A glutamate on a strand of the target, a DUF4402 domain-containing protein from Shewanella, meets the starting nanobody through both its backbone and its charged side chain. Around it lie nonpolar residues from strands and loops. All structures and outcomes here are computed, so experiments might show different effects on binding.

Target sequence: MLRLSKTKANSMNIILLASAVAQAHFTLVSPLGIEEAQTLDLGKITNSVSLYCQLDASQRQGDGCVNSDSQLAKFYFSGAANSQIKVVLQPMSNSDFTFTPLLPNGGQTQTFTLIQGPLEVAIGGRLDVKAGASEGEQEISYTIEVNYI

Starting nanobody: QVKLEESGGGSVQTGGSLRLTCAASGRTSSVNIMGWFRQAPGKEREFVSGITRSELVRGYADSVKGRFTISRDNAKNTVDLQMNSLKPEDTAIYYCAASLRGVFSQEPEDWDYWGQGTQVTVSS

Folding the sequences together gives this model.
Amino acid sequence: MLRLSKTKANSMNIILLASAVAQAHFTLVSPLGIEEAQTLDLGKITNSVSLYCQLDASQRQGDGCVNSDSQLAKFYFSGAANSQIKVVLQPMSNSDFTFTPLLPNGGQTQTFTLIQGPLEVAIGGRLDVKAGASEGEQEISYTIEVNYI
Amino acid sequence: QVKLEESGGGSVQTGGSLRLTCAASGRTSSVNIMGWFRQAPGKEREFVSGITRSELVRGYADSVKGRFTISRDNAKNTVDLQMNSLKPEDTAIYYCAASLRGVFSQEPEDWDYWGQGTQVTVSS
């Protein structure tokens, strides 16, 4: 059985053409999730400088607190199970108020260990009233920052 | 030195509700986290929900988020699991558990005290 085949290798093109396959490595982690489940409501607060009202750990205290209903904020945090996260709350100040949000440890920074599922964290806060603040229903924003450790 | 007793199990139809109660007795002041695990036939015991003594931190498994609510009454030393919108896959023995630690764990081995379990059956 005879087969005739002629192949000409192009040595210049082989020499001038080079290629490589390289590998990139990376690790995918679950994205962090934040969901507001319940709004923070500090209740009624006396419009008087030097007074404050604070809601934390199921207590409402301060010489500015007026007897009224109130509720803690509730946030769901989610992400990679068994990972630690650092939660940082940012206070907000405007011409009328200073608002200081509070984590369960009573501070503005706390670490939590995630589970396979949402972790519900209650958030409170302290309000300090400035001179010349308007009366009536009020609203102030605050920021929650969450990062993996 | 902590005894846990579950109650409120039973049978319901899909979409129904049940409320489980766990009563703790003994040295309850040392308990930090109370919670619930469940074990379906042929499966490993899995975390369902937990709550800290302060009640400010609560954990829920993904499969029960939005349907189950955990609550705690420290004066009565009880923990309740309100189970709404029940599904056949919620059928299991539900165990109350308590931990002396302040950090949730999904691993049963990290929990210090256990109840005997109560059966929940959800029919189609």

Residues are numbered sequentially along each chain, without an antibody scheme. Every mutation is in the binder, and each trial is compared with the reference, the best design so far.

## Trial 1

Would L56F make the nanobody bind any differently from the starting reference?

Result: Yes, more weakly, by prediction. In CDR2, L56 rests against target A57, P104 and A122 and forms a backbone hydrogen bond with A122. The variant cannot be placed reliably on the target, but a rigid aromatic ring may be too bulky for this patch.

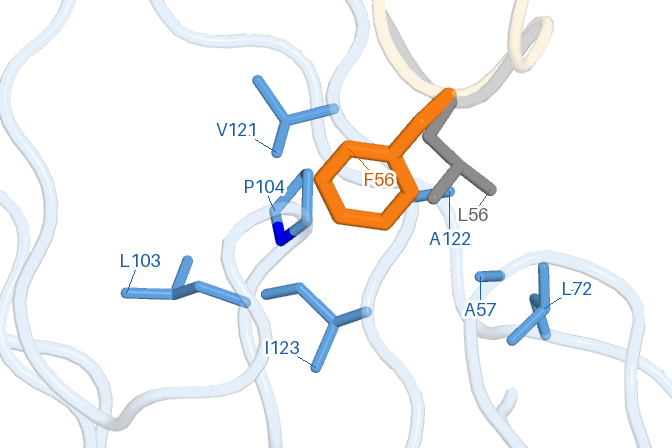
L56F overlaid on the reference pose near target A57, P104 and A122, with the old side chain gray, the new one orange and target residues blue. The close-ups each come from a single predicted structure, whose polar contacts are dashed; the description keeps to bonds found in a majority of the models.

## Trial 2

Does R58N/F104Y leave binding unchanged?

Result: No, predicted binding goes down. R58 in CDR2 forms a salt bridge with target E120, and F104 in CDR3 lies against target L119. Asparagine removes the charge, while tyrosine adds a hydroxyl near a nonpolar contact. The new contacts are uncertain, and either mutation could be responsible.

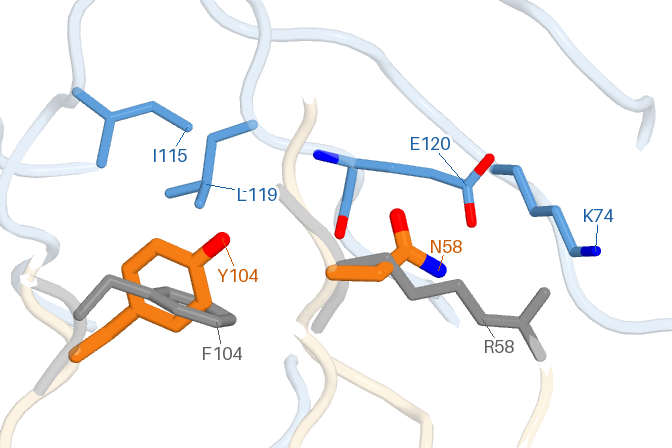
R58N/F104Y overlaid on the reference pose near target K74, L119 and E120.

## Trial 3

Is the L56V/Q106K variant going to bind the target worse?

Result: Yes, it is expected to bind worse. Valine shortens the side chain facing target A57, P104 and A122. Lysine replaces a CDR3 glutamine that touches target I115 and Q116 and hydrogen-bonds to the Q116 backbone. No dependable pose emerges, and the two effects cannot be separated.

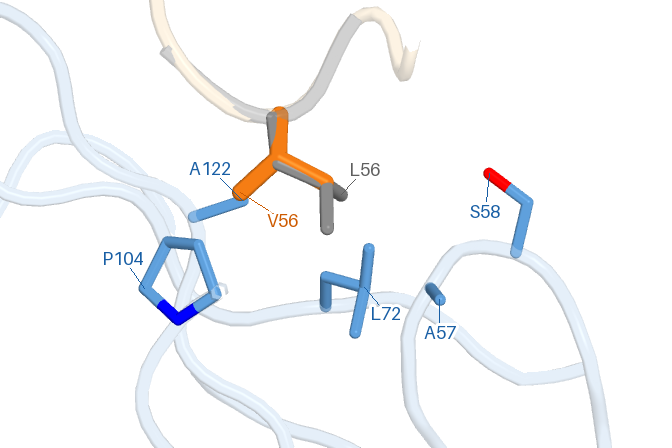
The L56V mutation overlaid on the reference pose near target A57, P104 and A122.

## Trial 4

Does G59F weaken or strengthen the binder's grip?

Result: It weakens the predicted grip. G59 in CDR2 only grazes target I115, P118 and L119, but both its neighbours form backbone hydrogen bonds with the target. A large ring might push those backbones apart, though the variant's placement is unresolved.

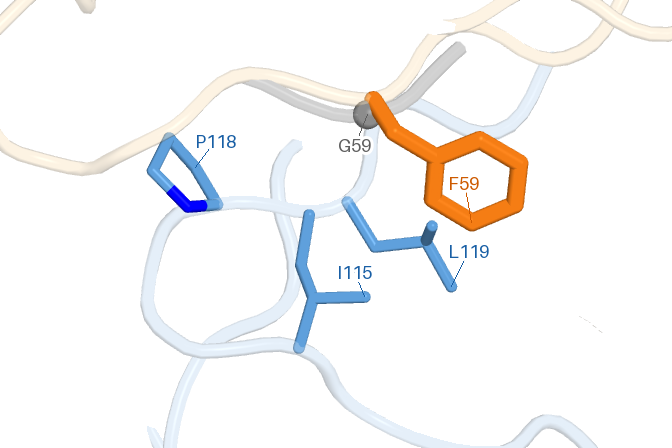
G59F overlaid on the reference pose near target I115, P118 and L119.

## Trial 5

Is L56V/R58K an improvement over the reference?

Result: No, it is a predicted step backward. Lysine keeps the positive charge that suits target E120 but lacks arginine's broad hydrogen-bonding group, and valine has less reach than leucine toward target P104 and A122. With two mutations and no trustworthy pose, neither can be singled out.

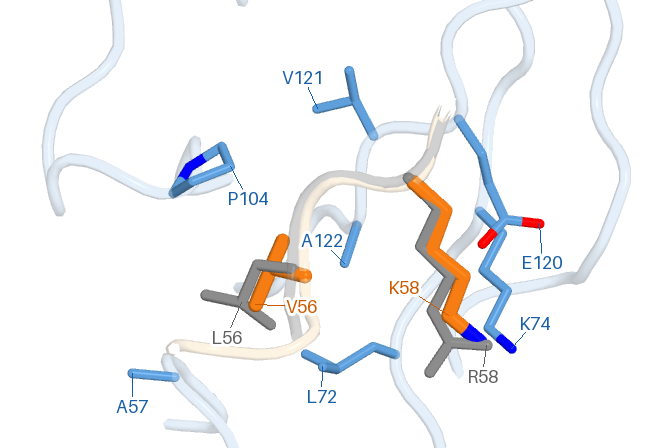
L56V/R58K overlaid on the reference pose near target P104, E120 and A122.

## Trial 6

What is the call on R58L: keep, cut or indifferent?

Result: Cut; computed binding worsens. R58 lies along target E120 and pairs with its charge, although the positive target K74 is also close. Leucine's contacts are unclear, but losing the salt bridge probably costs more than relieving that repulsion gains.

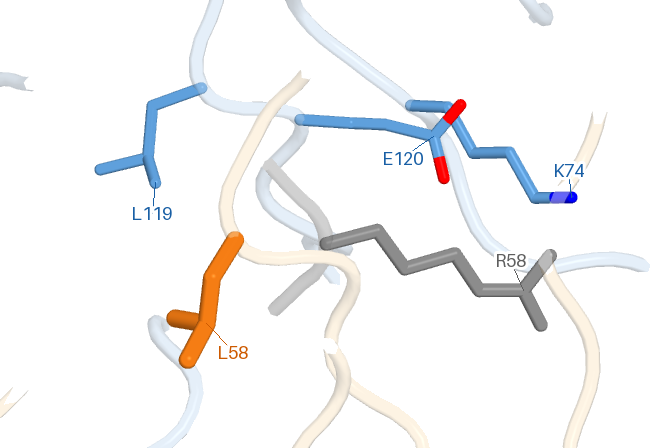
R58L overlaid on the reference pose near target K74, L119 and E120.

## Trial 7

Would L56I make the nanobody bind any differently from the reference?

Result: Yes, it is modelled to bind more weakly, with no well-defined pose. Isoleucine matches leucine in size and nonpolar character but branches closer to the backbone. This suggests that shape matters at the patch formed by target A57, P104 and A122.

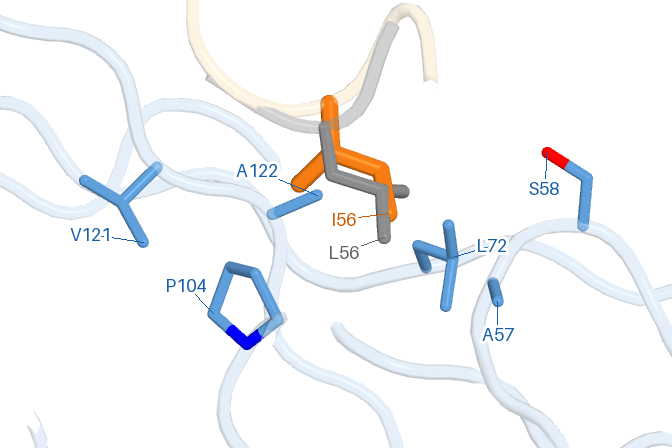
L56I overlaid on the reference pose near target A57, P104 and A122.

## Trial 8

Does V57P leave binding unchanged?

Result: No, predicted binding drops. V57 contacts target P104 and L119, between two CDR2 residues that pair with the target's backbone. Proline restricts backbone geometry and may distort this stretch, although there is no reliable structure to confirm it.

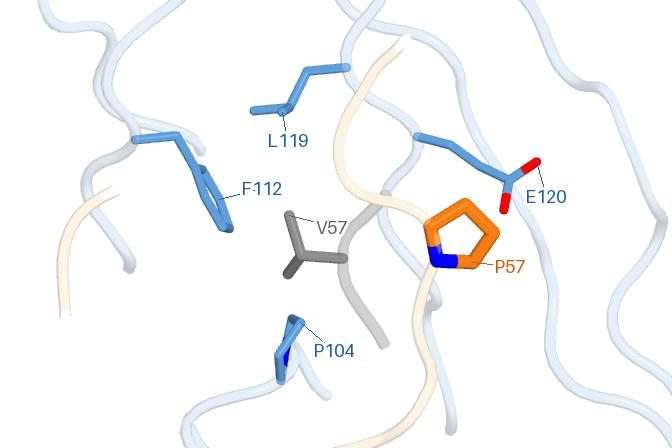
V57P overlaid on the reference pose near target P104, F112 and L119.

## Trial 9

Is the S54G variant going to bind worse?

Result: Yes, worse, by prediction. S54 in CDR2 makes no lasting contact with the target, and the variant's pose is uncertain, so contacts do not explain the loss. Glycine here may make the loop too flexible.

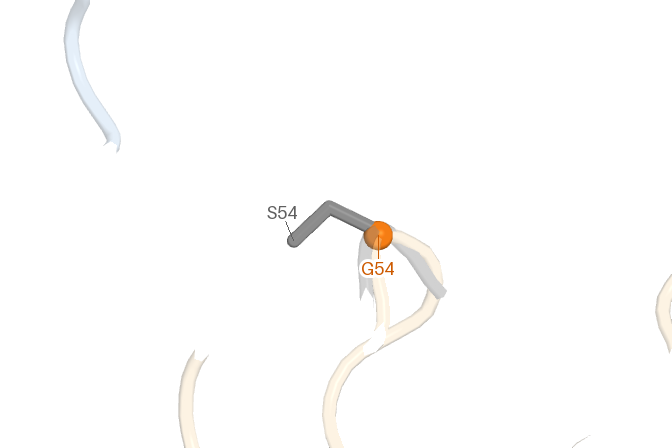
S54G, with no target residue close enough to be drawn.

## Trial 10

Does Q106D weaken or strengthen the grip?

Result: It strengthens the predicted grip, and this variant becomes the reference. Aspartate keeps glutamine's contact with target I115 and a hydrogen bond to the Q116 backbone. Packing against Q116 disappears, as does the contact between binder D62 and target G117. A short, charged acceptor may suit the backbone bond better, but the contacts alone do not explain the gain.

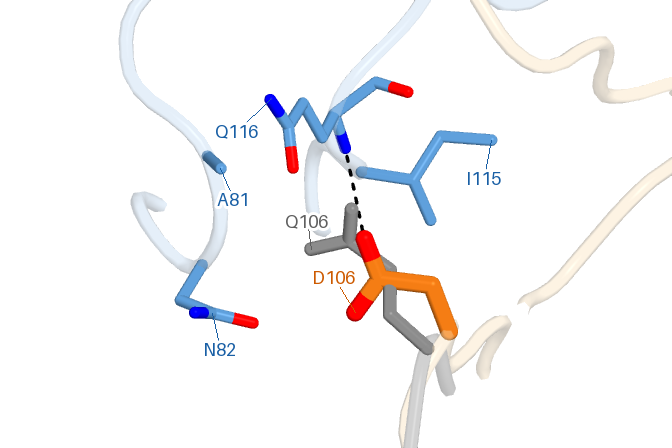
Q106D near target N82, I115 and Q116.

## Trial 11

Is V57T an improvement over the reference, which now carries Q106D?

Result: No, it is a large predicted step backward. In this reference, V57 sits against target P104. Threonine has nearly the same shape but swaps a methyl for a hydroxyl. The variant has no settled pose; the cost of burying a polar group is a plausible cause.

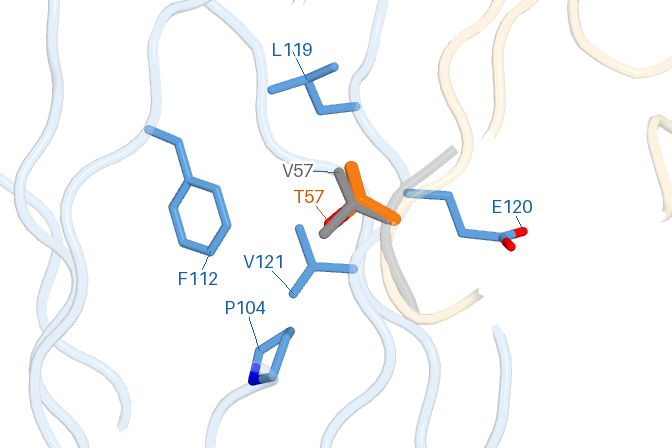
V57T overlaid on the reference pose near target P104, F112 and V121.

## Trial 12

What is the call on S54D/E55G: keep, cut or indifferent?

Result: Keep; computed binding improves greatly, and both mutations join the reference. S54 only brushes target A57, and D54 is just as lightly in touch with target P104. Position 55 has no stable contact before or after. Since contacts do not explain the gain, CDR2 may instead be adopting a more favorable turn, a structure in which aspartate and glycine are common. Neither mutation can be credited alone.

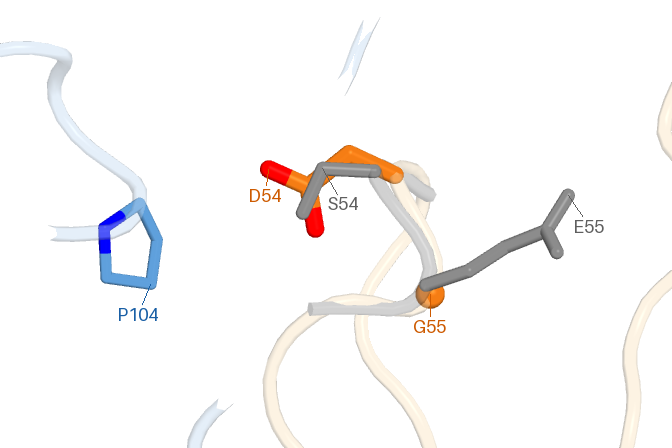
S54D/E55G near target P104.

## Trial 13

Would V103T make the nanobody bind any differently from the reference?

Result: Yes, more strongly, by prediction, so it is carried forward. V103 in CDR3 presses against target T113, whereas threonine only skims it. Looser contact does not account for an improvement, though a polar side chain may be more comfortable if this position is partly exposed.

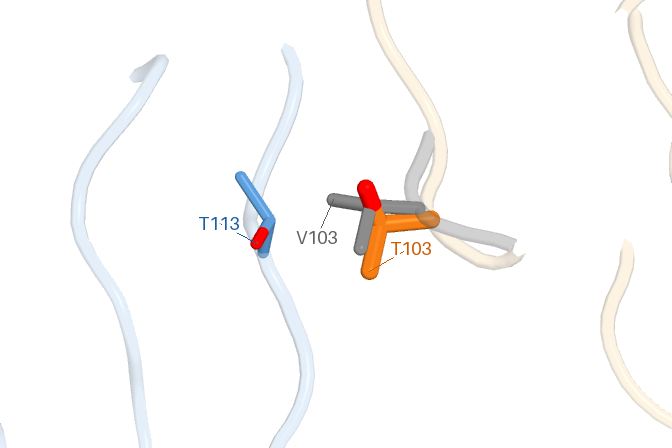
V103T near target T113.

## Trial 14

Does L56A leave binding unchanged?

Result: No, predicted binding falls sharply. L56 still covers target A57, P104 and A122 in the reference. The variant cannot be positioned with confidence, but alanine's single methyl probably leaves much of that patch unfilled.

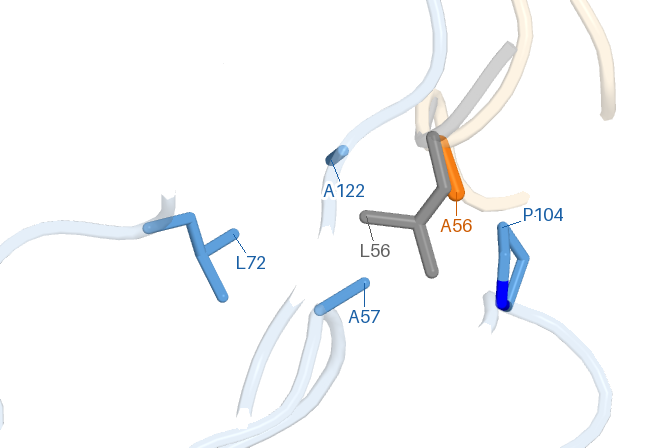
L56A near target A57, P104 and A122.

## Trial 15

Is the F104Q variant going to bind worse?

Result: Yes, it is expected to bind far worse. The F104 ring lies against target L119. Where glutamine would sit is unclear, but a flexible polar amide is probably a poor substitute in this nonpolar contact.

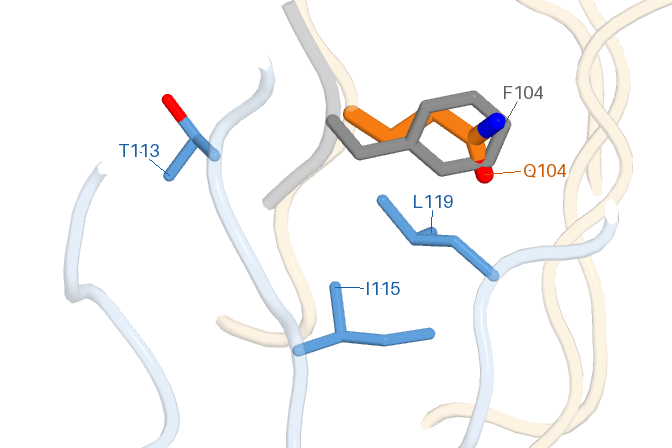
F104Q overlaid on the reference pose near target T113, I115 and L119.

## What does this target want from a binder?

The best design carries S54D/E55G/V103T/Q106D. It is predicted to bind far better than the start, with a confidently modelled interface.

Final sequence: QVKLEESGGGSVQTGGSLRLTCAASGRTSSVNIMGWFRQAPGKEREFVSGITRDGLVRGYADSVKGRFTISRDNAKNTVDLQMNSLKPEDTAIYYCAASLRGTFSDEPEDWDYWGQGTQVTVSS

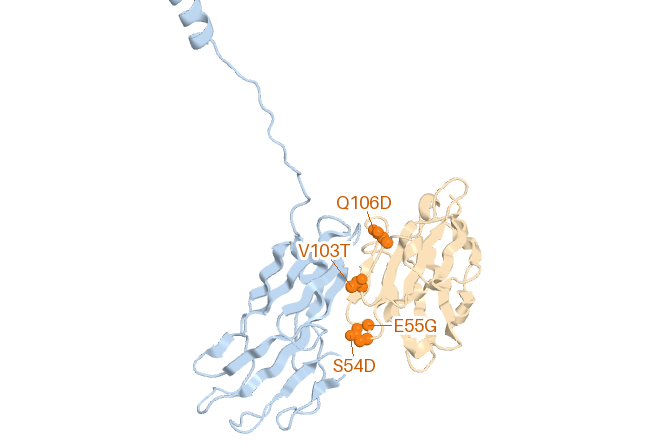
The final complex, with the target pale blue, the binder pale orange and side chains that differ from the start as orange spheres.

The predictions favor backbone pairing of binder L56, R58 and Y60 with target A122, E120 and P118, respectively. Along this stretch they prefer leucine at 56, nonpolar valine at 57 (finally against target P104, F112 and V121), arginine at 58 for the salt bridge, and glycine over a bulky ring at 59.

In CDR3, they favor phenylalanine at 104 against target L119, aspartate at 106 beside the target Q116 backbone, and threonine at 103. The binder's D54/G55 pair is also favored, despite little direct contact. In the framework, F47 meets target I115 and K65 forms a salt bridge with target E35, though no trial tests either.

The predictions argue against resizing or rebranching L56, putting proline or threonine at 57, removing the charge at 58, using glycine at 54, and replacing the ring at 104 with a polar chain.